User: How can a nanobody cover a patch where exposed hydrophobic side chains lie among polar groups that need partners once water is displaced? The target is the cyanophage baseplate Pam3 plug gp18 domain-containing protein from Thorsellia anophelis DSM 18579.

Target sequence: MLKIPLDRDAYFQQSFELSPDYRIQITFRFNSIATDWMIDVFDYHLQRYVAQGVALVVGVPLLWRHPIDYFFLLNDLSGLDIDPFSVNDLANRFEFYVLMKNELKA

Starting nanobody: EVQLQESGGGLVQAGGSLRLSCAASGSIFNIIMFGWYRQAPGKQREVVAVIFSGGAPLYVDSVKGRFTISRDNAKNTVYLQMNSLKPEDTAVYYCNVLYRNPGVSAEWGKGTLVTVSS

A model of the two together, with the target as the first chain:
């Protein structure tokens, strides 16, 4: 389980390695019309976006049904389990994790 | 610190039902997920079901449609309803919790034995 740093900007990117030679980039963007946060995930090993425009929803296994070996969890530190709805609340109230799917299986 | 107490294991005939409970106590303010895992004799521990903080469940394919994970947030208790039990379900069942305090921590229960006779 890796904690992904969250920035206070309405648009930012995080790039990191899941394992040696396996790099991904996540774009975080606030949609001011829908008042929600979205992510796009680019996989450098597969050389494609594995997801685009995925809403950040608290407490669900994001991308679990995608044909990749990882998924994401958004955790609300307040315990209210309310999805992020402003630019300021993502980095201030949440932690974001990437997990390998096999971490749950054993 | 968090402590987990499982209950509800026992001996049951094939086709029968059991309900496992796991009560979490201590400083549980921010649960990321609860899980039920099992370990059959001579096998590695495997996931059975998990339930995330948002209420979404996941199941291993061998139990889908037969087992239901649920939680009671007021009691910090997770349940596993096991229906249509098979001899292959015989194992020690472990409760697991993943929570934040202040970093991410995991705790395991001591396990409860489920025996399904043919």
């Amino acid at each position: 389980m890796l904690k992904i740093p969250l920035d206070r900007d309405a648009y930012f990117q995080q790039s990191f390695e899941l394992s040696p030679d396996y790099r991904i980039q996540i774009t975080f963007r606030f949609n001011s019309i829908a008042t929600d946060w979205m992510i796009d995930v680019f996989d450098y090993h597969l050389q494609r976006y594995v997801a685009q425009g995925v809403a950040l929803v608290v407490g669900v296994p994001l991308l679990w049904r995608h044909p990749i070996d990882y998924f994401f969890l958004l955790n609300d530190l307040s315990g209210l389990d309310i999805d992020p709805f402003s630019v300021n609340d993502l980095a201030n109230r949440f932690e974001f994790y990437v997990l390998m799917k096999n971490e749950l299986k054993a | 610190e968090v402590q987990l107490q499982e209950s509800g294991g026992g001996l049951v005939q094939a086709g029968g039902s059991l309900r496992l409970s796991c009560a979490a106590s201590g400083s549980i303010f921010n649960i990321i997920m609860f899980g039920w895992y099992r370990q059959a004799p001579g096998k590695q521990r495997e996931v059975v079901a998990v339930i995330f903080s948002g209420g979404a469940p996941l199941y291993v394919d061998s139990v889908k449609g037969r087992f239901t994970i649920s939680r009671d947030n007021a009691k910090n208790t997770v349940y596993l309803q096991m229906n249509s039990l098979k001899p292959e379900d015989t194992a020690v069942y472990y409760c697991n919790v993943l929570y934040r305090n202040p970093g991410v921590s995991a705790e395991w229960g001591k396990g409860t034995l489920v025996t399904v006779s043919s």

Reply: It has to match both shape and chemistry. All structures and outcomes here are computed, not measured: effects on binding are predicted by assessing modelled interfaces. Numbering runs sequentially along each chain, without an antibody scheme. Each trial changes the binder and is compared with the template, the best design so far, initially the starting nanobody.

User: What do V50->F and G54->F, both in CDR2, do?

Reply: The modelled interface deteriorates sharply. In the template, V50 grazes target L104, while G54 makes a backbone-to-backbone hydrogen bond with target G59. The variant has no reliable pose, so its contacts are unknown. There may be too little room for a ring at either position.

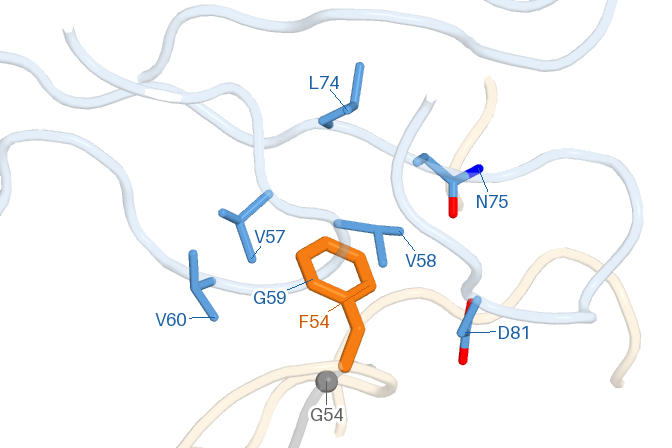
Binder G54->F overlaid on the earlier pose near target V58, G59 and V60, with the old side chain gray, the new orange and target residues blue. These views use one predicted model apiece and draw its polar contacts as dashes; only those that persist from model to model count as bonds in the text.

User: What about I32->Y in CDR1 with V104->G in CDR3?

Reply: This ranks far worse. Binder I32 lightly brushes target L73, N75 and Y97, and V104 rests against target M1 and Y97. The variant cannot be placed confidently. Glycine removes a packing side chain and tyrosine may crowd its neighbours, so either could be responsible.

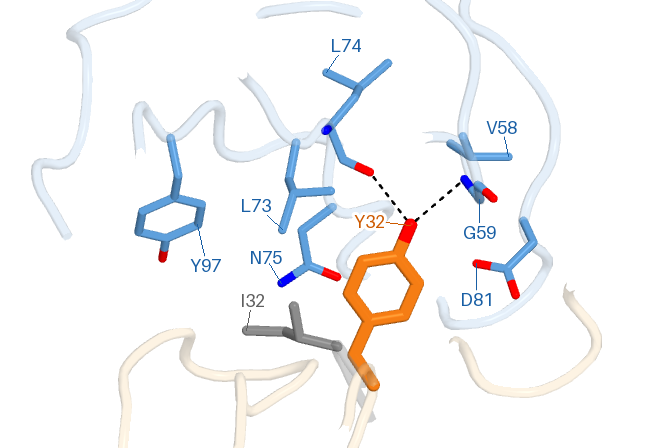
Binder I32->Y beside target L73, N75 and Y97.

User: And N30->R in CDR1 with P102->G in CDR3?

Reply: The design ranks much worse. Binder N30 hydrogen bonds to target N75 and the backbone of target D76 and L77, whereas P102 has no lasting contact. No dependable pose emerges. Arginine is probably too long to reproduce the short amide's bonds, and glycine may loosen CDR3.

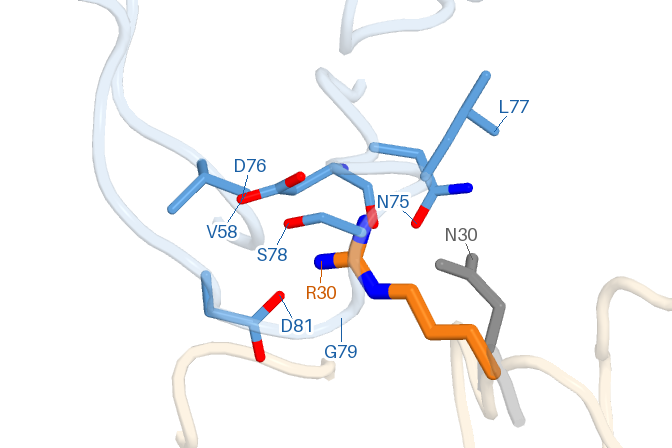
Binder N30->R overlaid on the earlier pose, near target N75, D76 and L77.

User: How do F52->Y and G54->H fare in CDR2?

Reply: They bring a large deterioration of the modelled interface. Binder F52 sits against target P61, F71 and L73, a nonpolar cluster where tyrosine's hydroxyl might find no partner. Histidine could hinder the backbone's approach to target G59. Both ideas are inferences, since the new pose is uncertain.

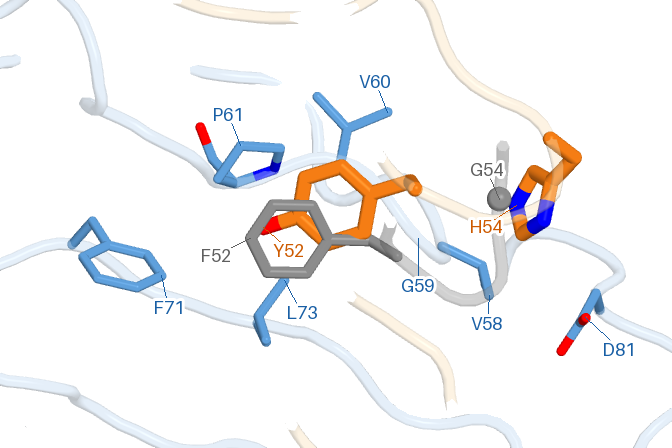
Binder F52->Y and G54->H with target G59, P61, F71 and L73.

User: Suppose N30->R comes with A106->S in CDR3.

Reply: It again ranks far worse, with no trustworthy pose. Binder A106 has no persistent target contact. Arginine has now fared badly alongside two different changes at noncontacting positions, which points toward loss of the hydrogen bonds to target N75, D76 and L77.

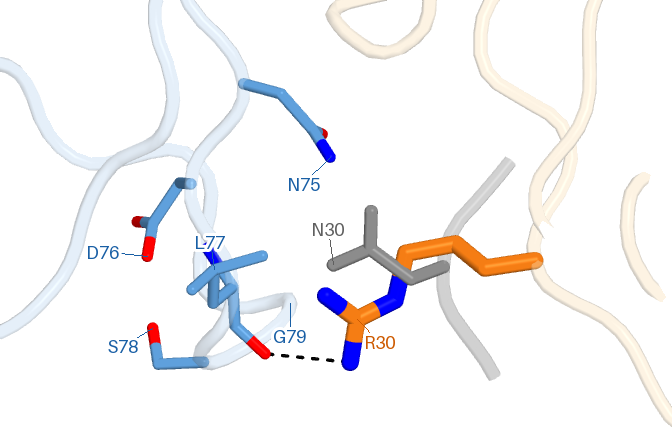
Binder N30->R beside target N75 through G79.

User: What happens with N30->S and, in CDR2, L58->R?

Reply: The modelled interface deteriorates greatly, and the binder's placement is unresolved. Serine can hydrogen bond but may not reach asparagine's partners. Binder L58 lies against target P61 and W64, so arginine would bring a charge to a largely nonpolar surface.

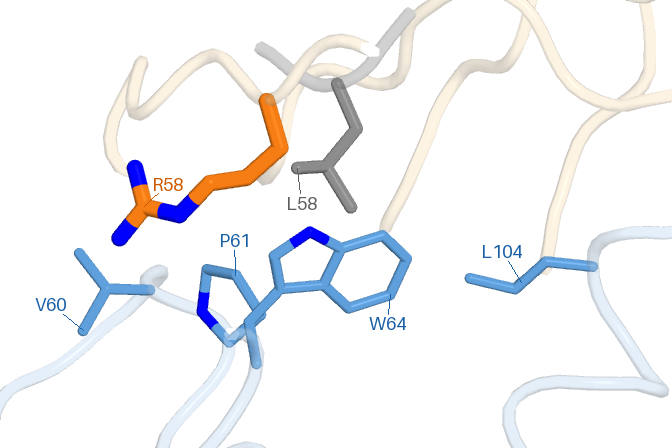
Binder L58->R near target P61 and W64.

User: And N30->Y with L58->V?

Reply: That pair ranks far worse, without a credible pose. Tyrosine carries its polar group much farther out than asparagine, probably mismatching the target backbone at D76 and L77. Valine stays hydrophobic but may fall short of target W64.

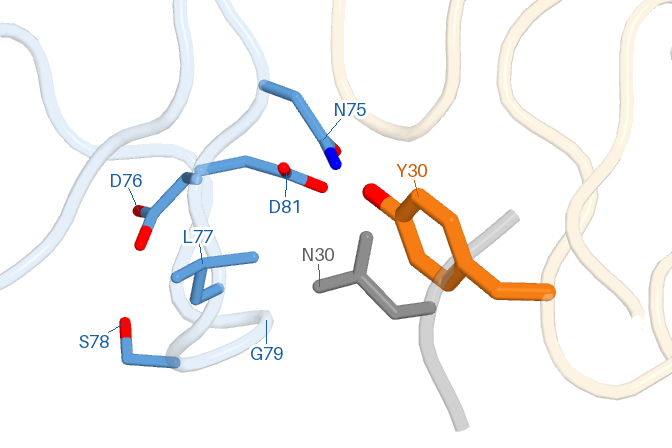
Binder N30->Y near target N75, D76 and L77.

User: What comes of S53->N and L58->I, both in CDR2?

Reply: A much worse ranking. Binder S53 only skims target G59 and D81, and isoleucine merely shifts the branch of the leucine that meets target P61 and W64. With no reliable new pose, the contacts do not explain so large a drop.

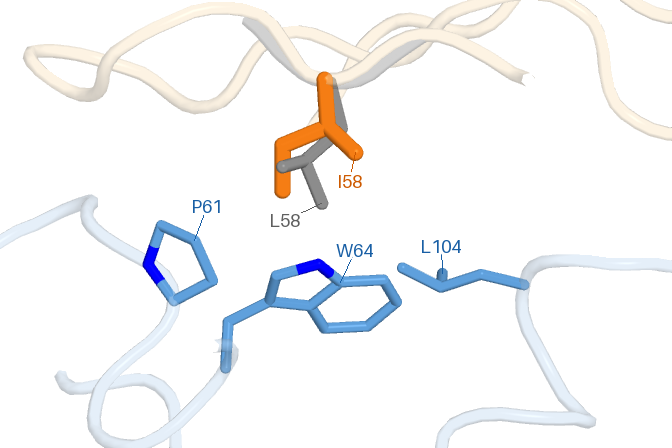
Binder L58->I overlaid on the earlier pose, with target P61, W64 and L104.

User: How about N30->D with S53->G?

Reply: The modelled interface deteriorates severely, leaving the pose in doubt. Aspartate resembles asparagine in shape but lacks its side-chain hydrogen bond donor and brings negative charge near target D76. Glycine gives up serine's side chain near target G59 and D81 and may make CDR2 floppier.

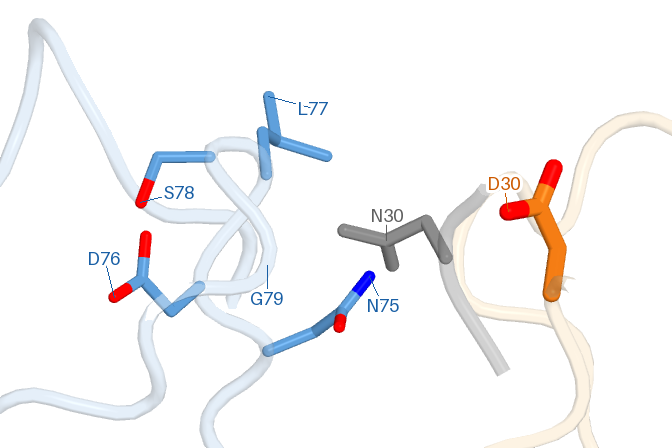
Binder N30->D beside target N75, D76 and L77.

User: What if N30->R is paired with R100->Y in CDR3?

Reply: This ranks worse. Binder R100 lies along target L77 and forms a salt bridge with target E95, which neutral tyrosine cannot do. The N30 hydrogen bonds are also at risk. The drop is milder than in the earlier N30->R trials, but there is no dependable pose to show why.

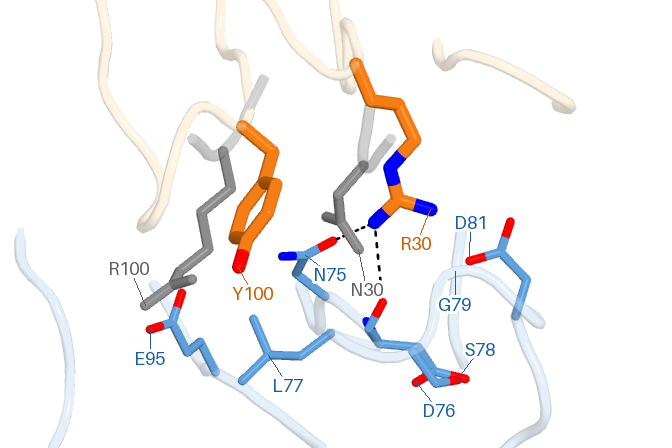
Binder N30->R and R100->Y with target N75, L77 and E95.

User: What do F52->Y and S53->Y give?

Reply: They rank far worse, and the variant cannot be positioned with confidence. A hydroxyl may again be unwelcome against target P61, F71 and L73, while a ring replacing serine could crowd target G59 or D81.

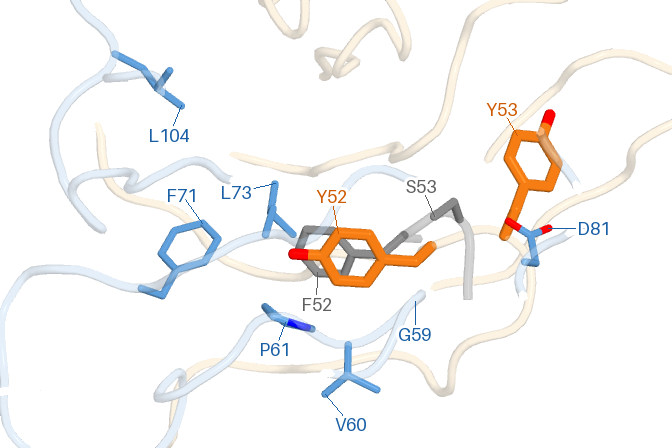
Binder F52->Y and S53->Y near target G59, P61, F71 and L73.

User: And R100->L with V104->I in CDR3?

Reply: The modelled interface deteriorates markedly. Leucine might still cover target L77 but cannot pair with the charge of target E95. Isoleucine adds bulk where valine already meets target M1 and Y97. The lost salt bridge is a plausible cause, though the new pose is unsettled.

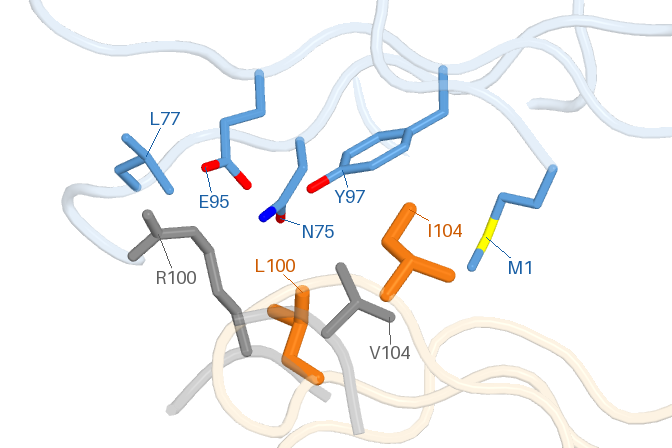
Binder R100->L and V104->I with target M1, L77, E95 and Y97.

User: What about F29->N and I32->L in CDR1?

Reply: The modelled interface improves, and both changes enter the template. Where I32 only brushed target L73, N75 and Y97, L32 packs against target N75 and Y97. Leucine branches farther from the backbone, which may put its methyl groups within better reach. Binder position 29 makes no steady contact before or after, and framework V47 loses its packing with target L104. The contacts suggest leucine helps, but an indirect contribution from N29 cannot be excluded.

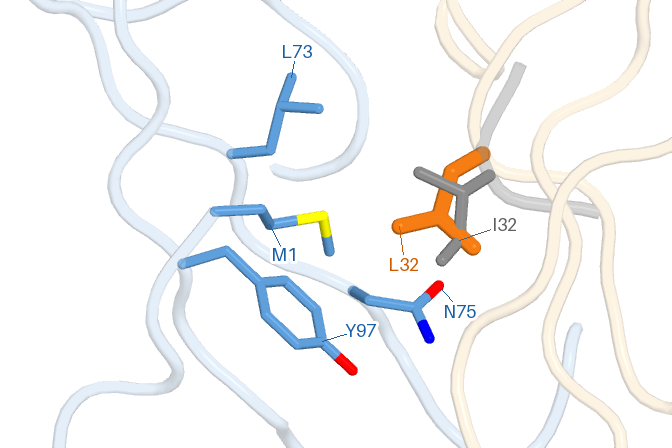
Binder I32->L among target M1, L73, N75 and Y97.

User: On that template, how do N30->S and S53->T fare?

Reply: They rank far worse, and the binder adopts a different pose. Template N30 hydrogen bonds to target N75 and the D76 backbone, whereas S30 holds no stable contact. Binder S53 skims target G59 and D81, and T53 skims only G59. Serine may be too short to anchor CDR1, although the altered pose blurs cause and effect.

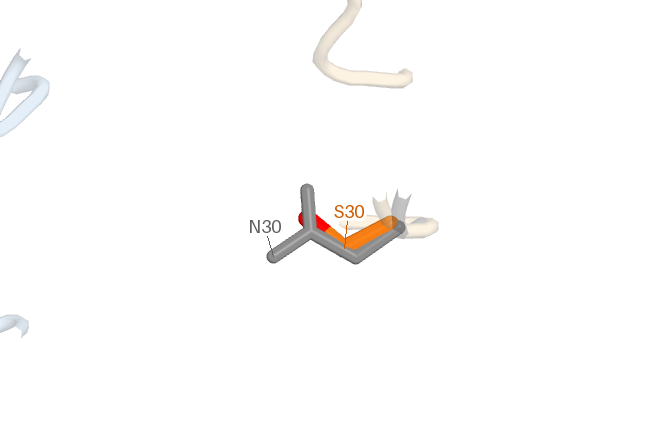
Binder N30->S, with the old binder overlaid on the new pose and no target residue near enough to draw.

User: What follows from G54->N with R100->Y?

Reply: A steep deterioration of the modelled interface, with no reliable placement. Tyrosine forfeits the salt bridge to target E95 and may fit differently against target L77. Asparagine could in principle keep the backbone bond to target G59, but that geometry may depend on glycine's small size or flexibility.

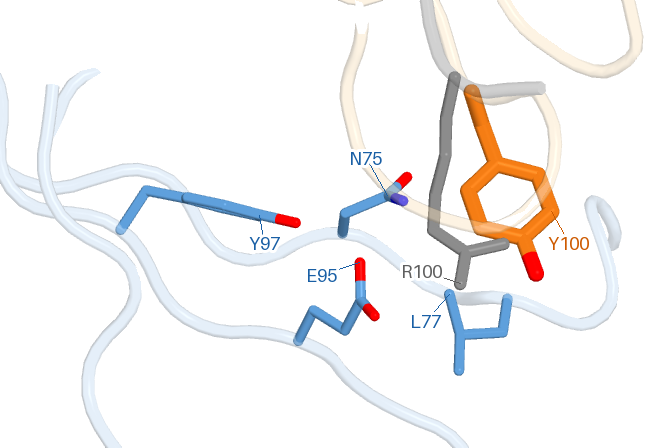
Binder R100->Y near target L77 and E95.

User: And L32->F with V50->W?

Reply: The variant ranks much worse and has no convincing pose. Binder L32 already fits against target N75 and Y97, and V50 just reaches target L104. Both positions have now fared poorly with two different aromatics, suggesting limited room, though neither is tested alone.

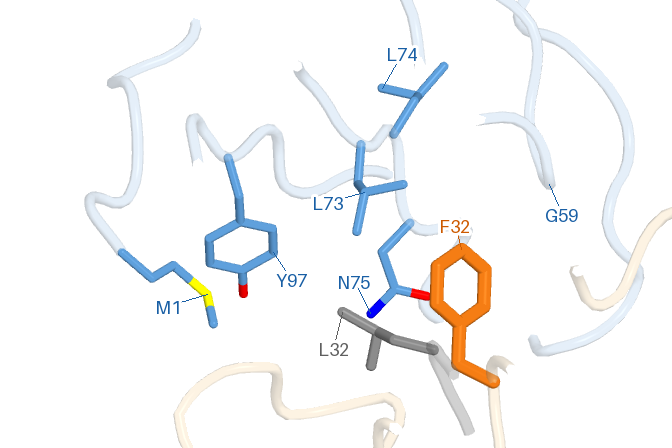
Binder L32->F beside target L73, N75 and Y97.

User: What do M33->Y in CDR1 and L58->Y in CDR2 do?

Reply: The design ranks better and becomes the template. Binder Y33 packs against target L104 as methionine did, and Y58 keeps leucine's contact with target W64. Elsewhere, binder V50 and F52 gain packing with target L104, and binder N30 with target L77. The broad rings may help enclose L104 and complement the flat face of W64, but their separate contributions are unknown.

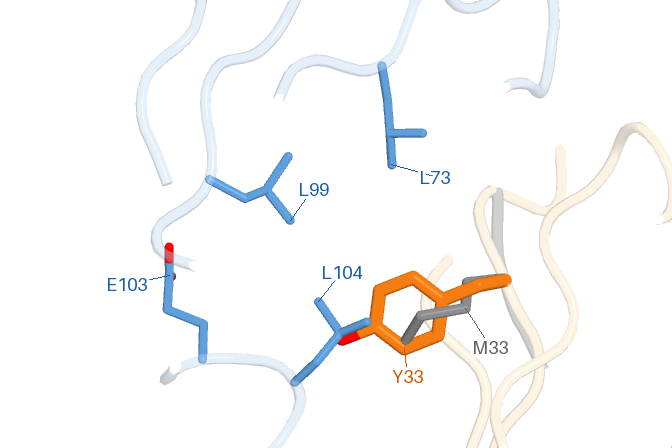
Binder M33->Y with target L73, L99, E103 and L104.

User: Which design is best overall?

Reply: The one carrying F29->N, I32->L, M33->Y and L58->Y. It ranks far better than the start and has a confidently predicted interface, though real binding is unknown.

Final nanobody: EVQLQESGGGLVQAGGSLRLSCAASGSINNILYFGWYRQAPGKQREVVAVIFSGGAPYYVDSVKGRFTISRDNAKNTVYLQMNSLKPEDTAVYYCNVLYRNPGVSAEWGKGTLVTVSS

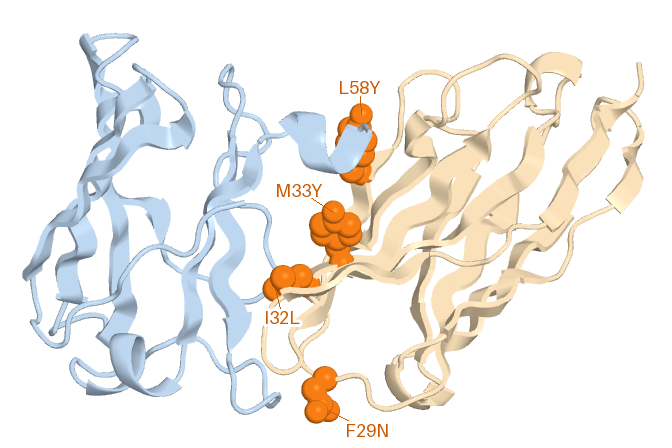
The whole final complex, with the target pale blue, the binder pale orange and side chains that differ from the start as orange spheres.

User: What does this target want from a binder?

Reply: The predictions favor a hydrophobic enclosure of target L104 by binder Y33, V50, F52 and framework Y37, which also hydrogen bonds to that leucine's backbone. Nearby, binder V47 meets target K105, and the nonpolar ring of F52 covers target P61, F71 and L73. They also favor tyrosine at binder 58 against target W64, leucine at 32 against target N75 and Y97, and valine at 104 against target M1 and Y97.

The preferred polar anchors are the short amide of binder N30 at the target D76 backbone, the backbone of G54 at target G59, and the positive charge of R100 at target E95. Since all changes come in pairs, advice on single positions is tentative. The predictions disfavor designs that replace those anchors or the small S53, put aromatics at binder 32 or 50, add a hydroxyl to F52, or place arginine, valine or isoleucine at binder 58.